A binder for this site on the DUF304 domain-containing protein of Hymenobacter sp. CRA2 has to satisfy two kinds of chemistry at once. One part of the surface is helical and largely aliphatic, while the other consists of strands and loops where acidic and basic side chains lie close together. The effects described here were calculated from the interfaces of predicted structures, and neither structures nor outcomes were measured.

Target sequence: MPSQRIDNPRSYRQHLLREVPLVLLGAGVCAWAAVQGYSGPAVGVAVLGLLALGLDRHTQSLTLTDEQVSLTYYQRLTRHQVTWPLAEVSVNELRKAGGLLGNQPLYELRISNPGLGRTLTLSTADGFREEQLLALHAELTGFDEEKEEPEPGADR

Starting binder, 65 residues: LIKIIIRRFFRKVYFAYNYIVYLEEILKNGDLDYEEALDRSYDKAQEAQDALWDAEYEFYDFLDQ

Predicted starting complex, target first:
């Protein structure tokens, strides 16, 4: 019974180099505008930008075994791990085309635990390759089919 | 490039805003512990962001018809 693991090719260090300068620049511009008296809402935007740094998560890896799925992510410079029994999860995929706002096309895999009201998300926007997520989806869909007890046939 | 950077920044701001809104709602209505409420708020904010992307895609698809 093989365990399967996928790792994000983008390291947490690389992720931070992409995200932290963006948020600090944006929040800094907004704070500067607020100090100059241009807008009260600019203070709110700057504060929300800094909050976004504290909320930022980078999904590093997912491990799938016969009995559980375990996801490792980084948040606020700290490694975190979430482990759920496979019997409690469901999986959905989402493909998005680019939008009018200039969003890039992406493939996203959502692993939800309805009992806990929680969802774990892996995305090509985070660095994962689409083929990694497609392979994972195929494995998780196979487990979902095994979890669903066959309905009795019509001759019941 | 600059348009992309601005969009990325405000997308993050939108996420943080929704996070706070959902966290307040969950803490007000639930008896979950604090850490669980934070995690649920994060998930709901992510769903809201995804719903925005879905609505944008449906609108673009409508215009192509």
């Amino acid at each position: 019974m093989p365990s399967q693991r996928i790792d994000n090719p983008r390291s947490y260090r690389q992720h931070l180099l992409r995200e932290v300068p963006l948020v600090l620049l944006g929040a800094g511009v907004c704070a500067w505008a607020a100090v100059q008296g241009y807008s009260g809402p600019a203070v709110g935007v700057a504060v929300l930008g800094l909050l976004a740094l504290g909320l930022d998560r980078h999904t590093q890896s997912l491990t799938l075994t016969d009995e559980q799925v375990s996801l490792t992510y980084y948040q606020r410079l700290t490694r975190h791990q979430v482990t759920w029994p496979l019997a409690e999860v469901s999986v959905n995929e989402l493909r998005k085309a680019g939008g009018l706002l200039g969003n890039q096309p992406l493939y996203e895999l959502r692993i939800s635990n309805p009992g806990l009201g929680r969802t774990l998300t892996l995305s090509t926007a985070d660095g994962f390759r689409e083929e990694q997520l497609l392979a994972l989806h195929a494995e998780l869909t196979g487990f979902d089919e095994e979890k669903e007890e066959p309905e009795p046939g019509a001759d019941r | 490039l600059i348009k992309i950077i601005i969009r990325r920044f405000f997308r993050k701001v939108y996420f943080a805003y929704n996070y706070i809104v959902y966290l307040e709602e969950i803490l007000k209505n639930g008896d979950l512990d604090y850490e669980e409420a934070l995690d649920r708020s994060y998930d709901k904010a992510q769903e809201a962001q995804d719903a925005l992307w879905d609505a944008e895609y449906e609108f673009y698809d409508f215009l192509d018809q």

The binder's first helix lay against the target's helices, and its second ran across the strands and loops. Each variant was compared with the parent, the best design up to that point. Mutations always refer to the binder.

## F9→L + E47→S

This variant was expected to be a weaker binder than the starting design. F9 had rested against target V23, G26, A27, C30 and V45, whereas E47 had no consistent partner. The new complex could not be modelled reliably, so the suggestion that leucine filled this hydrophobic patch less well remains tentative.

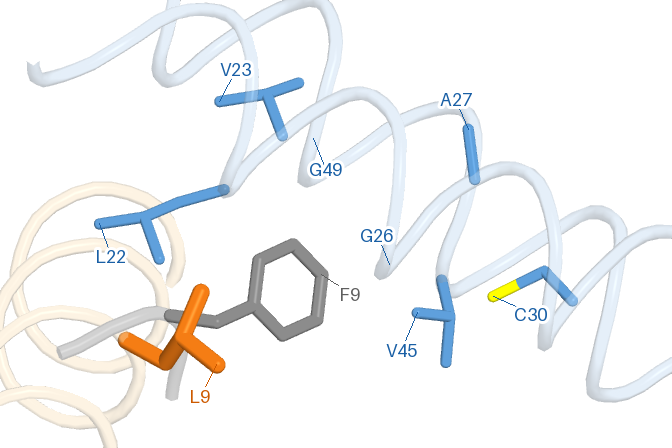
F9→L with target V23, G26, A27, C30 and V45; the old side chain is gray, the new one orange and the target blue. These views use one predicted model apiece and draw its polar contacts as dashes; the text goes by what most predictions agree on, which may be fewer bonds.

## K3→L + D50→S

The prediction for K3→L + D50→S was stronger binding, and the variant became the parent. D50 had formed salt bridges with target K96 and R110 but sat near the like-charged E108. Serine hydrogen-bonded to E108 instead, plausibly relieving repulsion, and binder D54 took up a salt bridge with K96. Position 3 made no regular contact before or after, though its contribution could not be excluded.

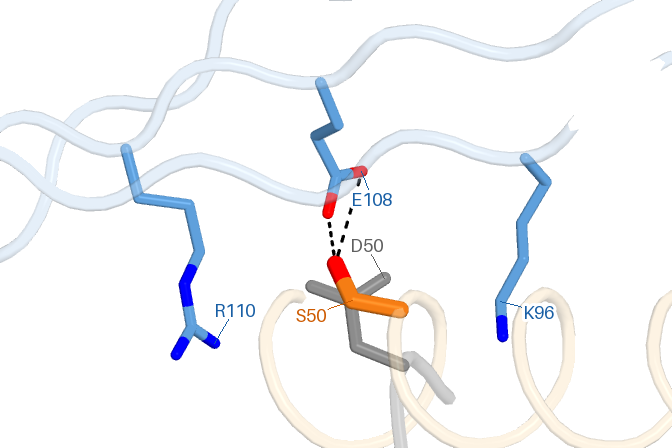
D50→S beside target K96, E108 and R110.

## D43→R + Y57→F

A weaker binder was expected from this pair. D43 had formed a salt bridge with target R118 and a hydrogen bond to the T119 backbone; arginine lost both and set one positive charge beside another. Phenylalanine, lacking the hydroxyl of Y57, gave up the hydrogen bond to the target's Q104 backbone and touched only A97. Either loss could have mattered.

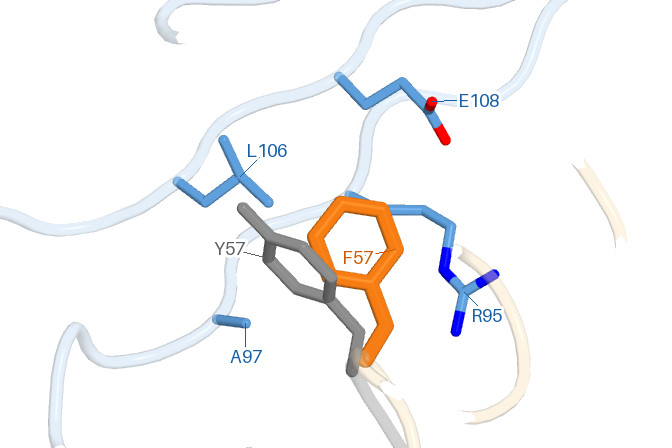
Y57→F near target R95, A97, L106 and E108, with the old binder superposed on the new pose.

## L1→S + F59→V

With L1→S + F59→V, the design was expected to bind more strongly, and both mutations were kept. V59 reached target L100, a suitable aliphatic partner that phenylalanine had not engaged, while position 1 stayed out of contact. Other contacts came and went along both helices, so the gain could not be assigned to valine alone.

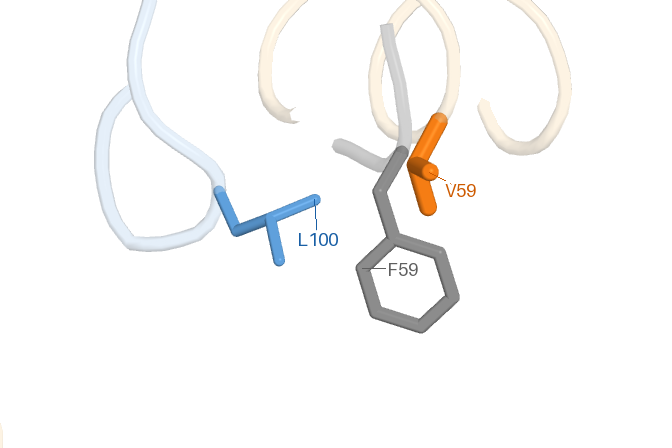
F59→V next to target L100.

## F15→E + E56→W

This variant was expected to be a far weaker binder. In the parent, F15 had lain against target L55 and E56 against L100. A carboxylate beside a leucine and a bulky indole beside the loop were both possible liabilities, but the predicted arrangement was too uncertain to show what either did.

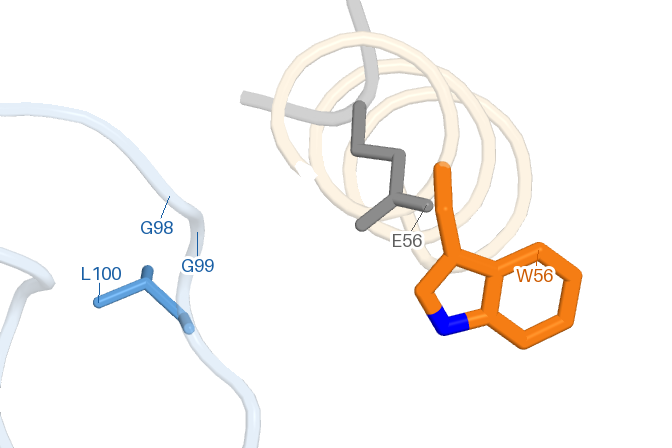
E56→W with target G98, G99 and L100.

## I5→F + Y57→P

Predicted binding strengthened with I5→F + Y57→P, which became the parent. The binder shifted: F5 met target L22 where isoleucine had touched P21, and binder F9 gained contacts with V23, A27 and C30. Proline, which usually disrupts helices, lost the tyrosine's contacts with target A97 and G98. Better seating of the first helix may have outweighed that loss.

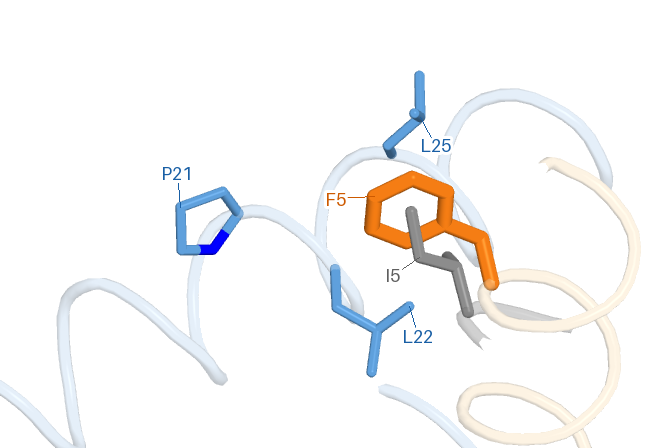
I5→F among target P21, L22 and L25.

## L38→E + P57→Y

Here too a stronger binder was expected, and the pair was carried forward. The binder moved again, and the restored tyrosine lay against target K96, N103, Q104 and L106, with a hydrogen bond to the Q104 backbone. Binder D54 switched its salt bridge from target R95 to K96. Since position 38 had no lasting contact in either form, tyrosine was the likelier cause, suggesting that proline had merely been tolerated.

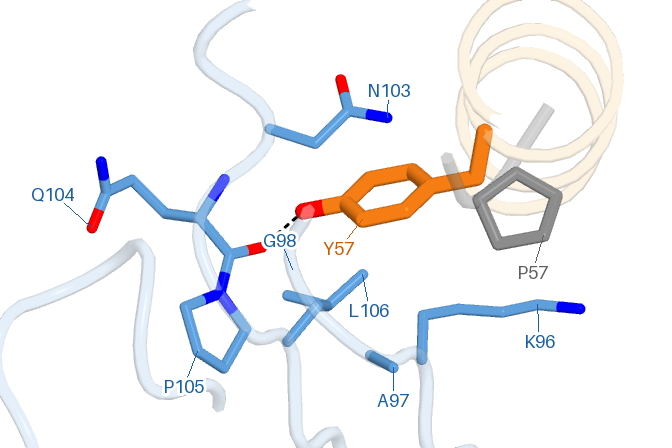
P57→Y with target K96, N103, Q104 and L106.

## R8→K + F15→L

Despite its conservative chemistry, this pair was expected to give a much weaker binder. Lysine kept the arginine's salt bridge to target E19 and hydrogen bond to the R18 backbone but lost contact with L22; L15 still touched target L55. The binder shifted, however, and F9 lost target V23, A27 and C30. That displacement may explain more than the modest local changes.

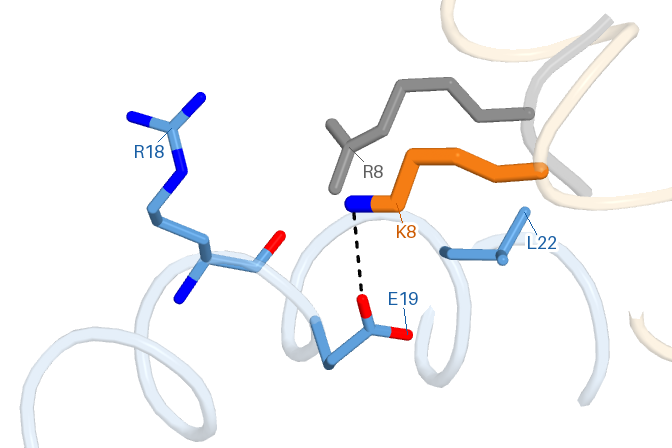
R8→K beside target R18, E19 and L22.

## R7→I + A16→V

The expectation for R7→I + A16→V was weaker binding. Isoleucine traded a hydrogen bond to target N103 for contact with L101. Valine kept the alanine's partners, target L48, L51 and A52, and added L55, but binder F15 and I20 lost their own leucine contacts. The branched side chain may have crowded a closely fitting surface, although the lost hydrogen bond could also have counted.

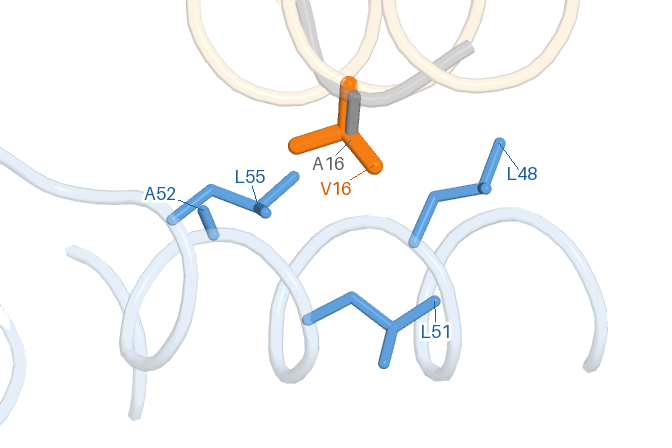
A16→V among target L48, L51, A52 and L55.

## R8→A + Y19→L

This combination was also expected to be a weaker binder. A8 still touched target L22 but formed neither the E19 salt bridge nor the hydrogen bond to the R18 backbone. L19 retained the tyrosine's contact with target L55, while binder F15 and A16 lost contacts with target leucines. Both polar anchoring and hydrophobic fit appeared to suffer.

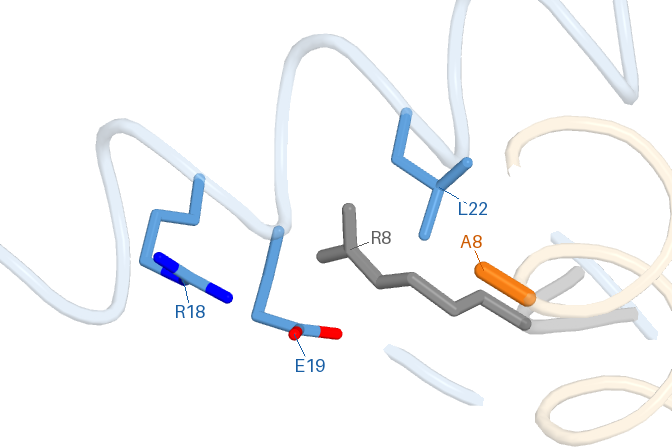
R8→A with target R18, E19 and L22.

## R40→E + Q46→L

Modelled affinity fell with R40→E + Q46→L. R40 had hydrogen-bonded to the backbone of target L116, presumably at the carbonyl, to which glutamate cannot donate. Leucine likewise lost the glutamine's hydrogen bond to target T121 and only grazed that residue. Each mutation thus removed a polar link from the second helix.

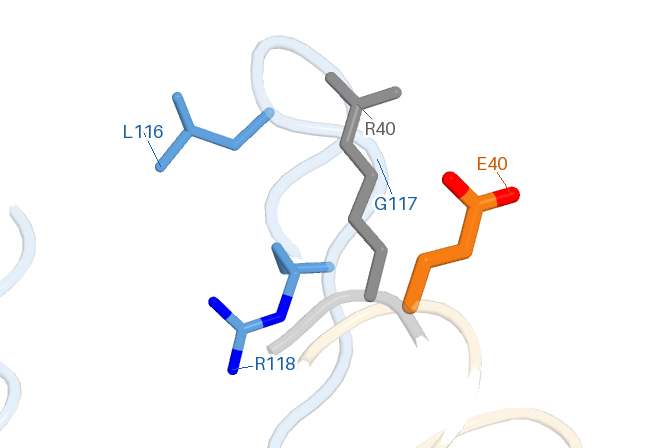
R40→E near target L116, G117 and R118.

## R8→Y + Y19→F

The variant carrying R8→Y + Y19→F was expected to be a weaker binder. Y8 lay against target E19, L22 and V23 and hydrogen-bonded to E19, but lost the salt bridge and the bond to the R18 backbone. F19 kept the contact with target L55. Added aromatic surface apparently did not replace what arginine supplied, though binder S50 and D54 also lost bonds to target R110 and K96.

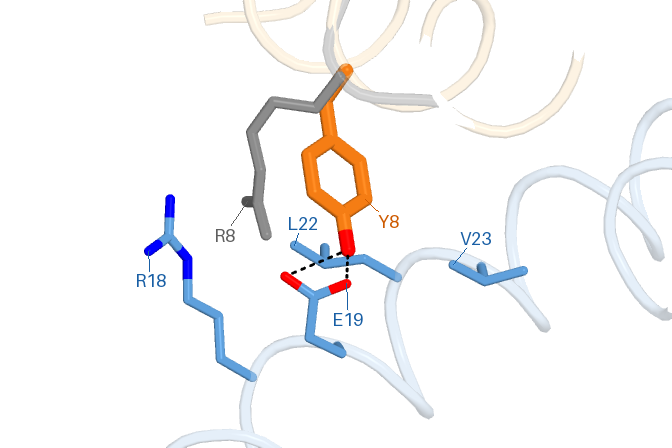
R8→Y beside target R18, E19, L22 and V23.

## Y42→D + Y60→H

Weaker binding was predicted for this pair. D42 kept the tyrosine's contact with target R57 and added a salt bridge, while H60 lost target L101 and merely brushed G99 and L100. The new ion pair was evidently insufficient, perhaps because binder D39 already paired with R57, or because histidine covered the loop's leucine poorly.

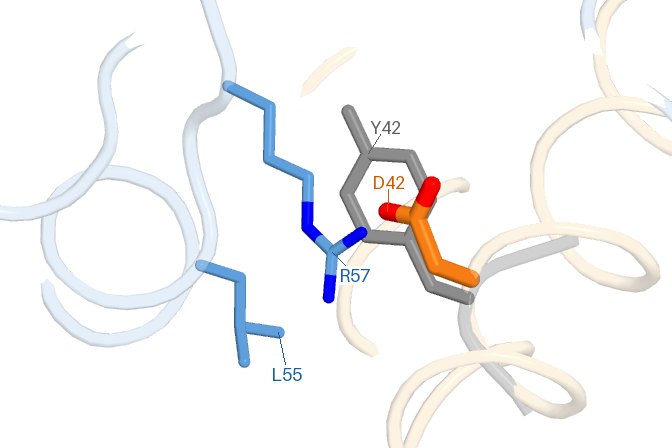
Y42→D with target L55 and R57.

## Q46→L + D54→Y

This variant was expected to bind about as well as the parent, which was retained. L46 touched target T121 without a hydrogen bond. Y54 exchanged the K96 salt bridge for contacts with target R95, A97, L106 and E108, including a hydrogen bond to E108. These may have offset the losses; alternatively, Q46→L cost little, which would implicate R40→E in the earlier pairing.

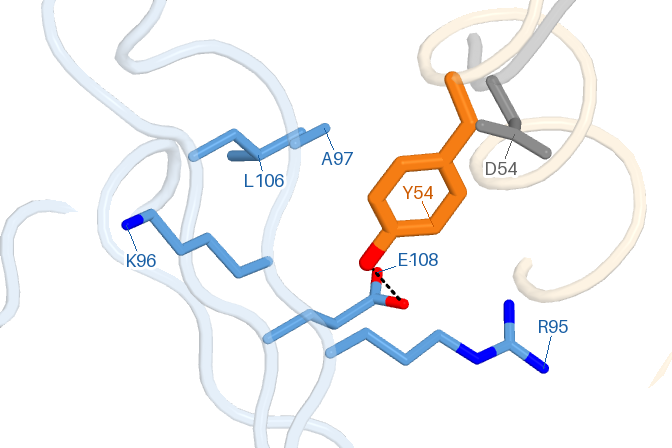
D54→Y among target R95, K96, A97, L106 and E108.

## D43→N + S50→Q

A weaker binder was expected with D43→N + S50→Q. Asparagine, similar in size to aspartate but neutral, lost the salt bridge to target R118 and the bond to the T119 backbone. The longer Q50 touched target L94 instead of hydrogen-bonding to E108 and R110. Charge at position 43 and short reach at position 50 were therefore both plausible requirements.

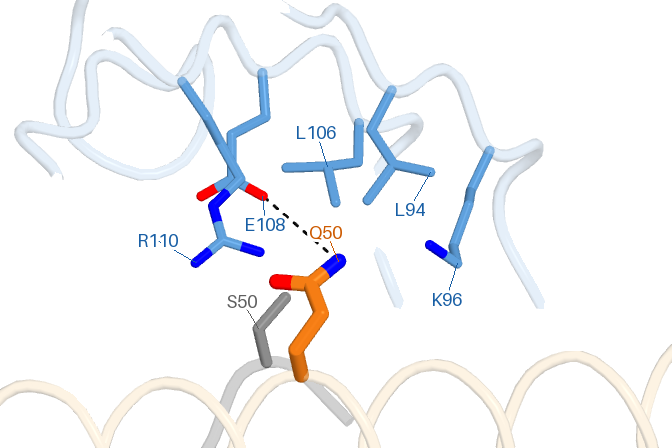
S50→Q near target L94, K96, L106, E108 and R110.

## F15→M + Y60→H

Binding was expected to weaken with F15→M + Y60→H. Methionine did not maintain the phenylalanine's contact with target L55, and histidine lay against target G99 and L100 rather than L101. Both variants containing H60 lost L101 and fared worse, although neither isolated that mutation.

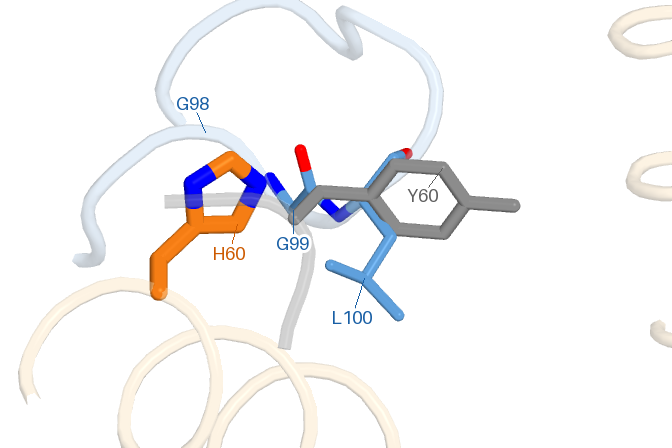
Y60→H with target G98, G99 and L100, with the old binder superposed on the new pose.

## What the predictions favored

The best design was the variant produced by L38→E + P57→Y. It carried L1→S + K3→L + I5→F + L38→E + D50→S + F59→V relative to the start and was expected to be a far stronger binder, with a confidently modelled interface.

Final sequence: SILIFIRRFFRKVYFAYNYIVYLEEILKNGDLDYEEAEDRSYDKAQEAQSALWDAEYEVYDFLDQ

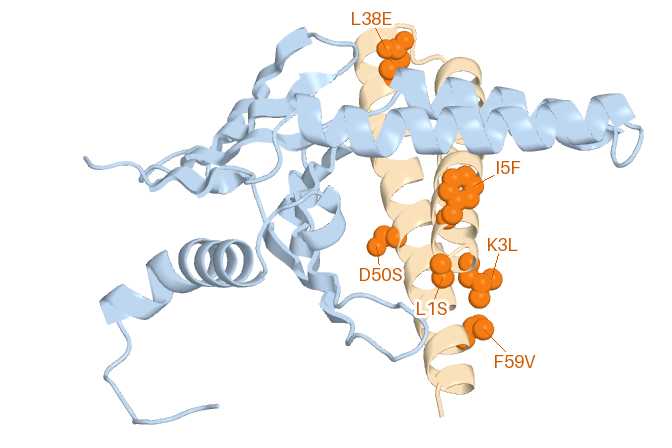
The final complex, with the target in pale blue, the binder in pale orange and side chains differing from the start as orange spheres.

Because mutations came in pairs, the preferences at individual positions remained inferences. On the first helix, the predictions favored aromatic side chains at binder positions 5, 9 and 15, facing target L22 and L25, the patch around G26, and L55, respectively. They also favored a small A16 against target L48, L51 and A52. Arginine was preferred at position 8, where it combined the E19 salt bridge, a backbone hydrogen bond and contact with L22.

On the second helix, the favored pattern was acidic D39 and D43 facing target R118, a hydrogen-bond donor at position 40 for the L116 backbone, and a small, neutral S50 between target E108 and R110. Tyrosines at 57 and 60 suited the loop from target L101 to Q104, while positions 46 and 54 appeared more permissive. The changes to avoid, by these predictions, were removing or reversing the charge at 43, replacing the rings at 9, 15 or 60, enlarging position 16, and placing an acid at 50 beside E108.